A site that mixes exposed nonpolar side chains with charged and polar ones poses a double problem: a binder must shield the first from water without depriving the second of hydrogen-bond partners. Here that site spans helices and strands of a RelE/ParE family toxin from a cyanobacterial type II toxin-antitoxin system, and the binder is a nanobody. Nothing below is measured: the structures are computed, and the binding effects are a model's presumably reasonable guesses.

Target sequence: MTHRILITPLANQDIDAHVNYLRVYNEKAAFRLFDAIRLTLTQIAKIPKIGVSYPLQNSRLAGLRKWPVKDFSNYIIFYLEKPEQIEVVRILHGARDVRFVLENDSSLD

Starting nanobody: QVQLQESGGGLVQAGGSLRLSCAASGRLFRLYDMGWFRKAPGKEREFVAAIDHDGDSTYYADSVKGRFAFSRDNAKNTVYLQMNSLKPEDTAVYYCVAIMIFDFDNPEGVAYTYWGQGTQVTVSS

Numbering is sequential along each chain, with no antibody scheme. Every substitution is in the nanobody, and each mutant is made from and compared with the working design, the best so far.

## Mutant 1: position 32

The substitution p.Tyr32Thr removes a CDR1 ring that rests on target Phe34 and hydrogen-bonds to target Asp16. It is predicted to weaken binding greatly, and no reliable pose emerges. Threonine keeps a hydroxyl but probably lacks the reach to serve both partners.

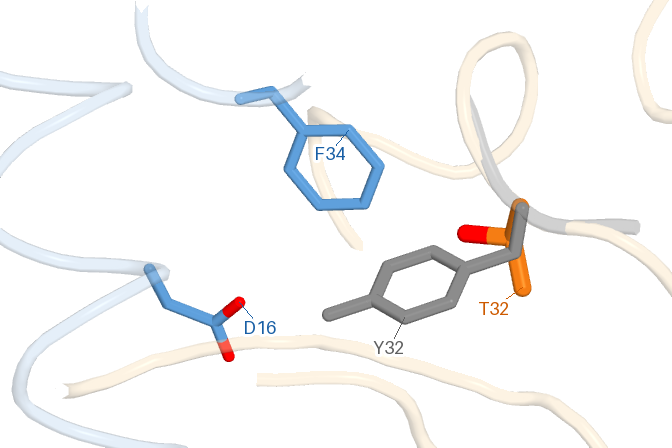
p.Tyr32Thr overlaid on the earlier pose near target Asp16 and Phe34, with the old side chain gray, the new one orange and target residues blue. Throughout, dashed lines are the polar contacts of just the one model drawn; the text goes by what most predictions agree on, which may be fewer bonds.

## Mutant 2: position 100

In CDR3, p.Met100Val replaces a residue that lies against target Ile7, Phe34, Ile37 and Arg38, with a backbone hydrogen bond to Arg38. The change is predicted to weaken binding. Placement becomes uncertain, perhaps because short, β-branched valine cannot extend into this nonpolar patch.

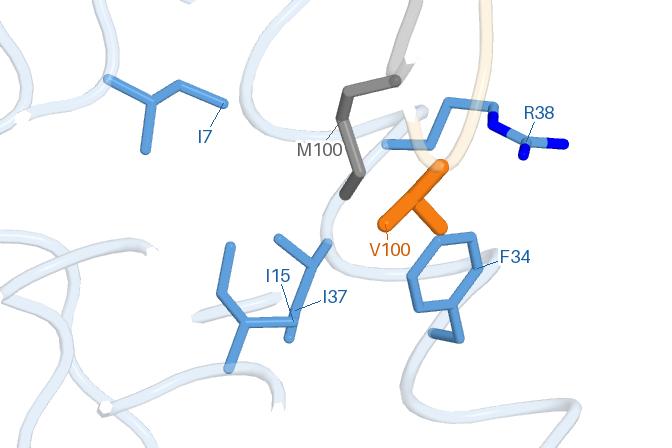
p.Met100Val overlaid on the earlier pose, with target Ile7, Phe34, Ile37 and Arg38.

## Mutant 3: position 31

CDR1 Leu31 contacts target Phe31 and Phe34, and its backbone bonds to target Arg38. Making p.Leu31Gln is predicted to weaken binding. The model finds no dependable pose; a polar amide is probably a poor cover for two aromatic rings.

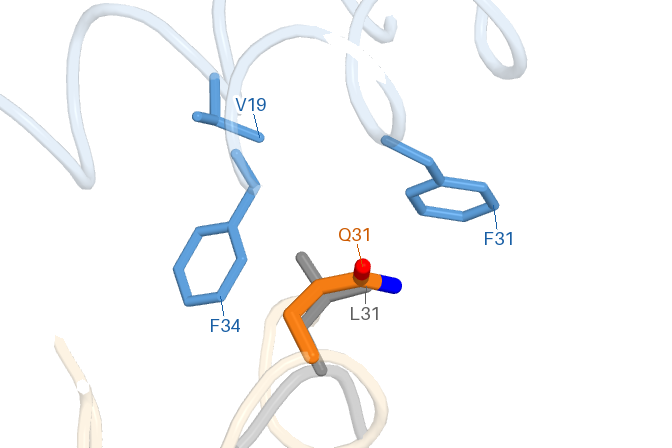
p.Leu31Gln with target Val19, Phe31 and Phe34.

## Mutant 4: position 113

p.Thr113Ser removes a methyl group from a CDR3 residue resting against target Asn12. This is predicted to strengthen binding, and the mutant becomes the working design. Ser113 hydrogen-bonds to Asn12 through both backbone and side chain, suggesting that the smaller residue lets the polar groups align.

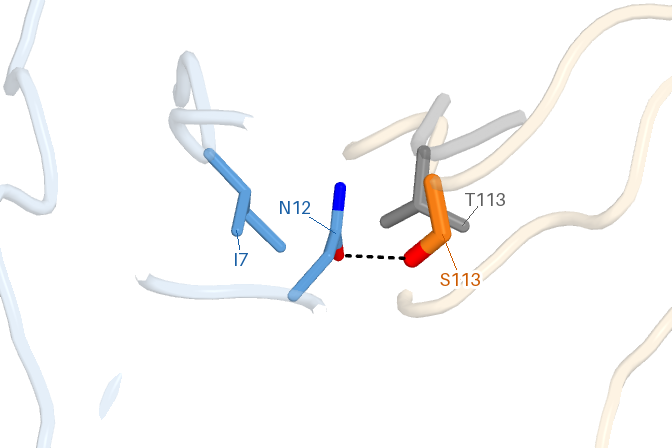
p.Thr113Ser with target Ile7 and Asn12.

## Mutant 5: positions 109 and 110

p.Gly109Asn and p.Val110Tyr enlarge CDR3 residues that only graze target Ile5. Predicted binding is essentially unchanged, so neither is kept. Asn109 brushes target Thr2 and Tyr110 still grazes Ile5, apparently too peripheral to matter much. Elsewhere, binder Arg30 loses its like-charge encounter with target Arg23, and binder Ile101 its contact with target Arg38.

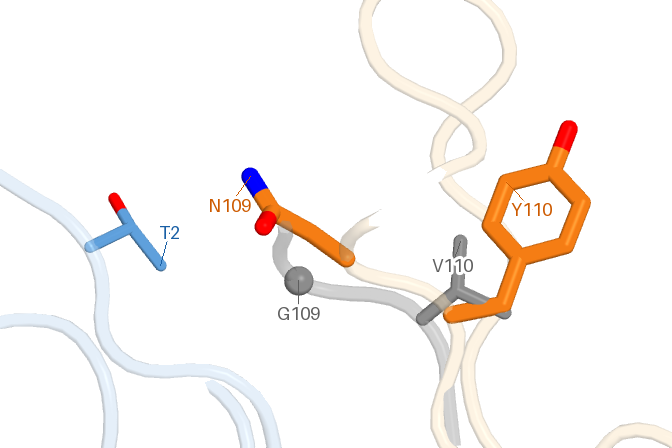
p.Gly109Asn and p.Val110Tyr with target Thr2.

## Mutant 6: positions 32, 108 and 114

This mutant combines p.Tyr32Val, p.Glu108Leu and p.Tyr114Glu. Both tyrosines hydrogen-bond to target Asp16, with Tyr32 also touching target Phe34 and Tyr114 target Asn12; Glu108 skims the target's N-terminus. The set is predicted to weaken binding severely, leaving no credible pose. Asp16 plausibly suffers from losing two donors and gaining a negative neighbor.

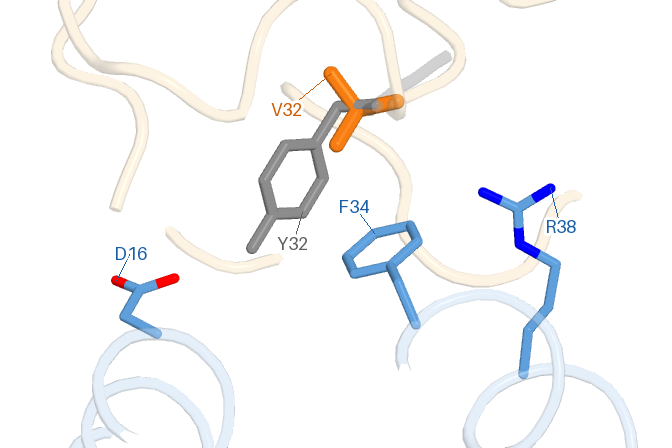
p.Tyr32Val with target Asp16, Phe34 and Arg38.

## Mutant 7: positions 28, 101 and 111

p.Leu28Pro alters a CDR1 contact with target Asp16, Val19 and Asn20. In CDR3, p.Ile101His alters one with target Arg38 and Leu41, and p.Ala111Ser one with target Ile5. Together they are predicted to weaken binding sharply, and docking becomes unreliable. Added polarity on nonpolar surfaces or a proline-constrained loop could be responsible.

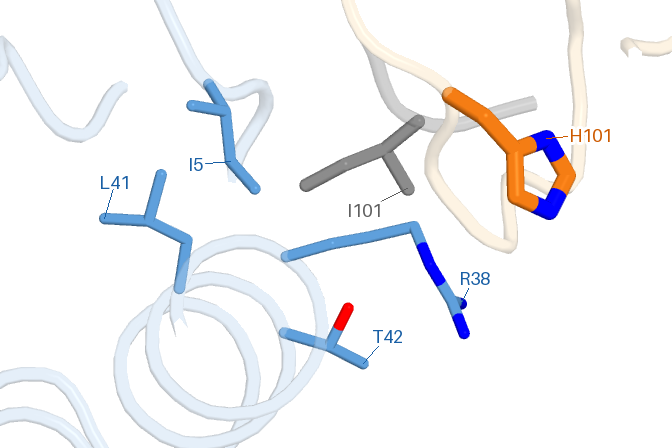
p.Ile101His with target Ile5, Arg38, Leu41 and Thr42.

## Mutant 8: positions 99 and 113

Binder Ile99 hardly reaches target Arg38, whereas Ser113 bonds to target Asn12. The pair p.Ile99Leu and p.Ser113Lys is predicted to weaken binding greatly. No trustworthy pose remains. Lysine may be too long for serine's place, though its effect is not isolated.

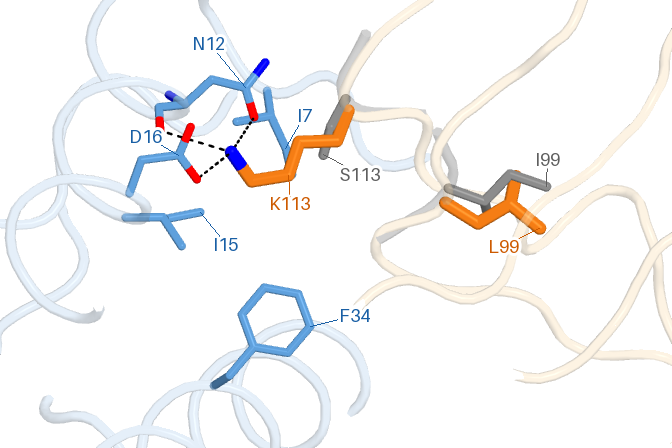
p.Ile99Leu and p.Ser113Lys with target Ile7, Asn12 and Asp16.

## Mutant 9: positions 28 and 114

p.Leu28Asp and p.Tyr114Lys put charges at two neighbors of target Asp16: Leu28 lies against it, and Tyr114 hydrogen-bonds to it. They are predicted to weaken binding drastically, and the pose is unresolved. Asp28 may repel Asp16, while lysine, despite its complementary charge, cannot reproduce the ring's packing on target Asn12.

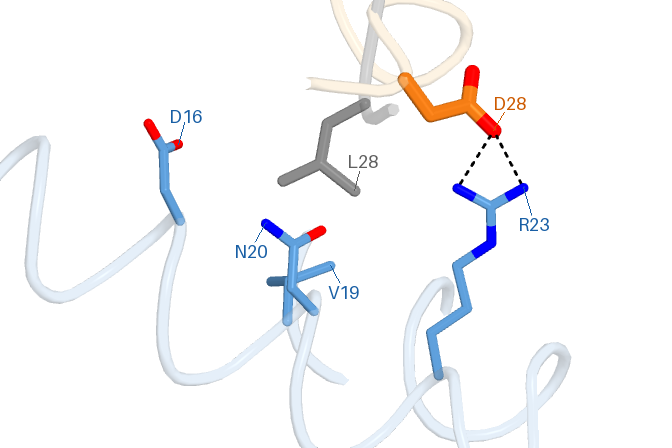
p.Leu28Asp with target Asp16, Val19, Asn20 and Arg23.

## Mutant 10: positions 27 and 32

p.Arg27Asn removes a positive charge beside target Arg23, to which this residue's backbone bonds; p.Tyr32Asp removes the link to target Asp16 and Phe34. The combination is predicted to weaken binding severely. No convincing pose forms, and any relief of arginine repulsion is probably outweighed by trading the ring for a carboxylate near Asp16.

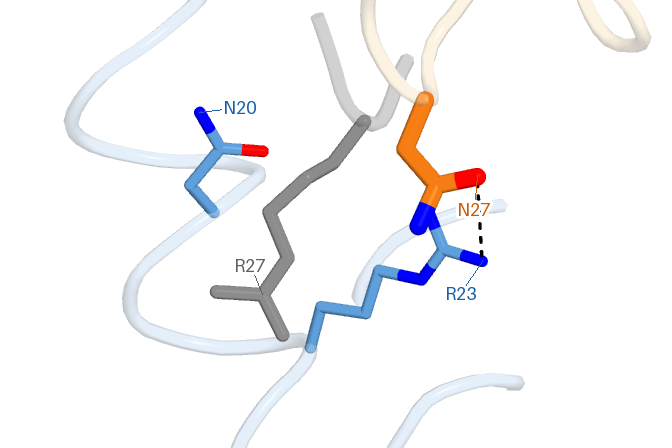
p.Arg27Asn with target Asn20 and Arg23.

## Mutant 11: positions 30 and 108

Binder Arg30 touches target Phe31 and pairs with target Glu27, but sits near target Arg23; Glu108 only skims target residues 2–4. Introducing p.Arg30Lys and p.Glu108Asp is predicted to strengthen binding, and both carry forward. Lys30 retains Phe31 while losing both the salt bridge and the like-charge encounter. Asp108 makes a backbone-to-backbone hydrogen bond with target Arg4. Either reduced repulsion or that strand contact could explain the gain.

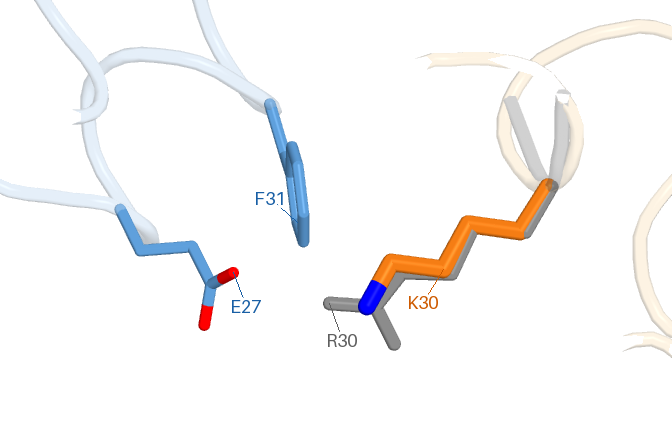
p.Arg30Lys with target Glu27 and Phe31.

## Mutant 12: position 28

p.Leu28Thr places a smaller, polar residue where leucine meets target Asp16, Val19 and Asn20. Predicted to strengthen binding, it joins the working design. Thr28 gives up Asn20 but keeps the other contacts and hydrogen-bonds to Asp16, while binder Met100 gains target Ile15. A neutral hydroxyl with a methyl beside it seems well matched to adjacent aspartate and valine.

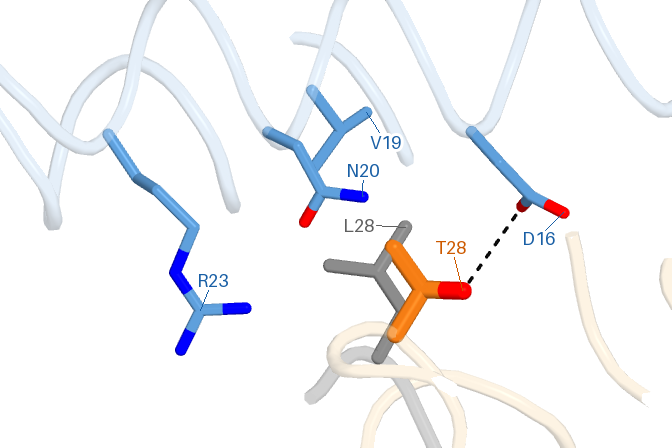
p.Leu28Thr with target Asp16, Val19, Asn20 and Arg23.

## Mutant 13: positions 100, 104 and 110

p.Met100Leu, p.Phe104Pro and p.Val110Asn all fall in CDR3. Met100 fills the patch around target Ile7 and Phe34, Phe104 has no persistent contact, and Val110 grazes target Ile5. The trio is predicted to strengthen binding and is adopted. Leu100 keeps target Ile7, Phe34 and Arg38 but drops Ile15 and Ile37; the other two gain nothing. Binder Lys30 also leaves target Phe31, and binder Leu31 loses its backbone bond to Arg38. Contacts do not explain the improvement, though a stiffer loop might.

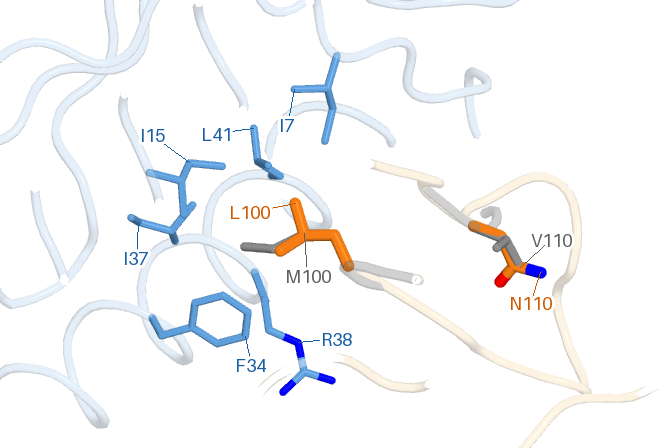
p.Met100Leu and p.Val110Asn with target Ile7, Phe34 and Arg38.

## Mutant 14: positions 31, 32 and 113

p.Leu31Ile and p.Tyr32Asn change the residues covering target Phe31 and Phe34, while p.Ser113Asn changes a partner of target Asn12. This is predicted to weaken binding greatly. Ile31 and Asn113 preserve their contacts, and binder Asp33 gains a salt bridge to target Arg38. Asn32, however, loses target Asp16 and scarcely reaches Phe34, making it the likeliest cause.

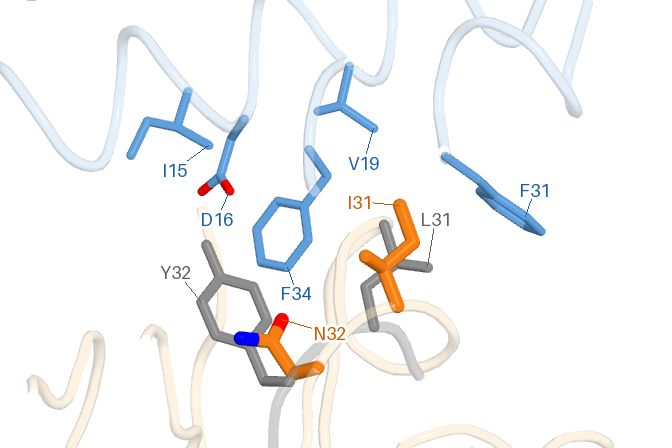
p.Leu31Ile and p.Tyr32Asn with target Asp16, Phe31 and Phe34.

## Mutant 15: positions 31, 32 and 106

p.Leu31Phe and p.Tyr32Gln alter the same aromatic cover, and p.Asn106Gln lengthens a residue skimming target Thr2. The three are predicted to weaken binding sharply. Binder Phe31 spreads onto target Val19, Glu27 and Ala30, and salt bridges form to target Glu27 and Arg38, while Gln106 stays peripheral. Yet Gln32 only brushes Phe34, neither it nor Thr28 bonds to Asp16, and Leu100 loses its backbone bond to Arg38. The new contacts apparently cannot replace the central ones.

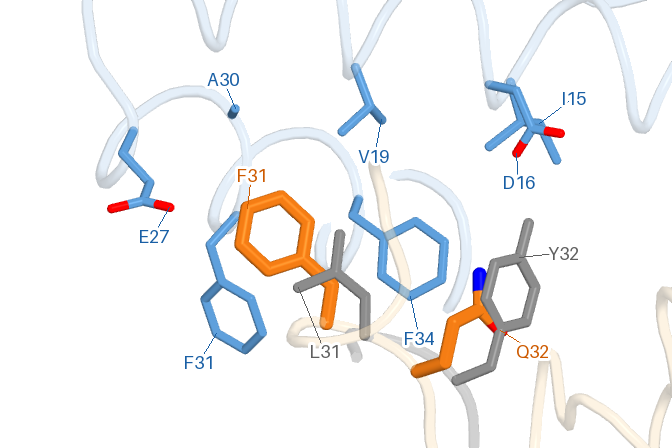
p.Leu31Phe and p.Tyr32Gln with target Asp16, Val19, Phe31 and Phe34.

## Mutant 16: positions 100, 113 and 114

p.Leu100Gln changes the contact with target Ile7, Phe34 and Arg38; p.Ser113Thr and p.Tyr114Ser change the bonding to target Asn12 and Asp16. Together they are predicted to weaken binding severely, with no settled pose. The nonpolar patch and polar network probably both suffer, and reverting to threonine undoes an earlier gain.

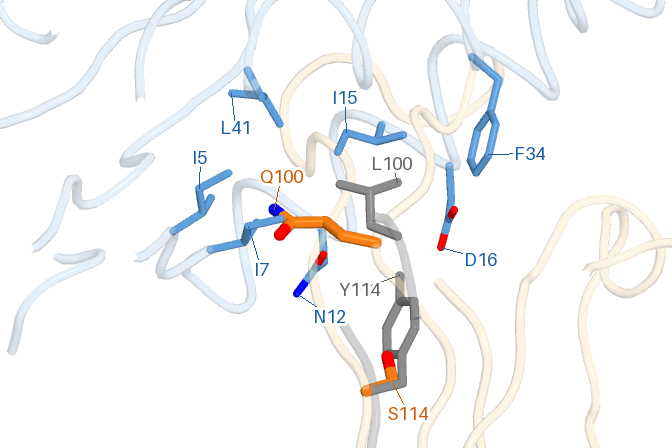
p.Leu100Gln and p.Tyr114Ser overlaid on the earlier pose, with target Ile7, Asn12, Asp16 and Phe34.

## Mutant 17: position 100

p.Leu100Tyr puts a ring where leucine meets target Ile7, Phe34 and Arg38. It is predicted to weaken binding. Tyr100 adds target Ile15, Ile37 and Leu41 and bonds to the backbone of Phe34 and Arg38, while binder Gln1 loses its bond to target Gln13. The extra contacts leave the decline unexplained; crowding is one possibility.

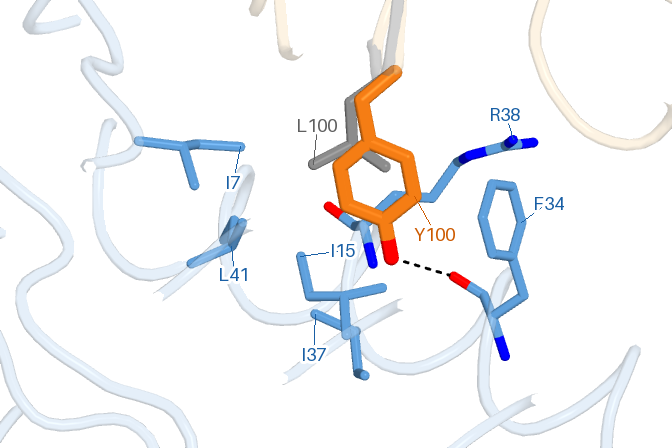
p.Leu100Tyr with target Ile7, Ile15, Phe34, Ile37, Arg38 and Leu41.

## What the predictions favor

The best design is mutant 13, carrying p.Leu28Thr, p.Arg30Lys, p.Met100Leu, p.Phe104Pro, p.Glu108Asp, p.Val110Asn and p.Thr113Ser. Its interface is confidently modelled, and it is predicted to bind far more strongly than the starting nanobody.

Final nanobody: QVQLQESGGGLVQAGGSLRLSCAASGRTFKLYDMGWFRKAPGKEREFVAAIDHDGDSTYYADSVKGRFAFSRDNAKNTVYLQMNSLKPEDTAVYYCVAILIFDPDNPDGNAYSYWGQGTQVTVSS

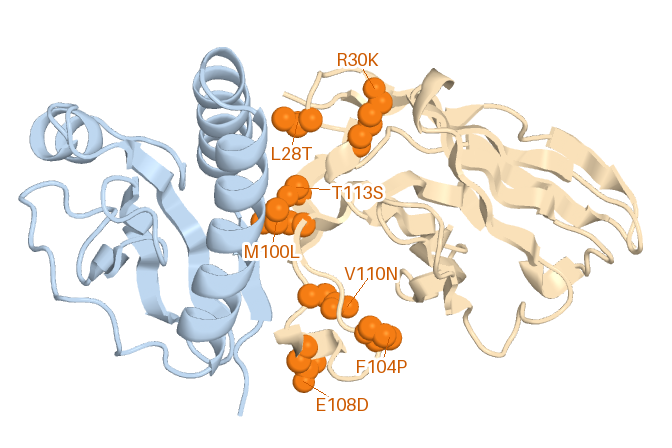
The final complex, with the target pale blue, the binder pale orange and side chains that differ from the start as orange spheres.

The predictions favor neutral hydroxyl donors around target Asp16, supplied by binder Thr28, Tyr32 and Tyr114, and a small serine at 113 for target Asn12. Tyr32 also covers target Phe34, and every mutant lacking it fares much worse.

The nonpolar surface favors aliphatic partners: binder Leu31 on target Phe31 and Phe34, and Leu100 on target Ile7 and Phe34, where methionine also serves but valine and tyrosine do less well. Binder Ile101 and Ala111 extend this cover to target Leu41 and Ile5, although neither is tested alone.

The modelled results argue against shortening either tyrosine, placing carboxylates beside Asp16, or putting polar side chains on the nonpolar patch. Extra bulk and extra contacts are no substitute for a close fit with the central hydrogen bonds intact.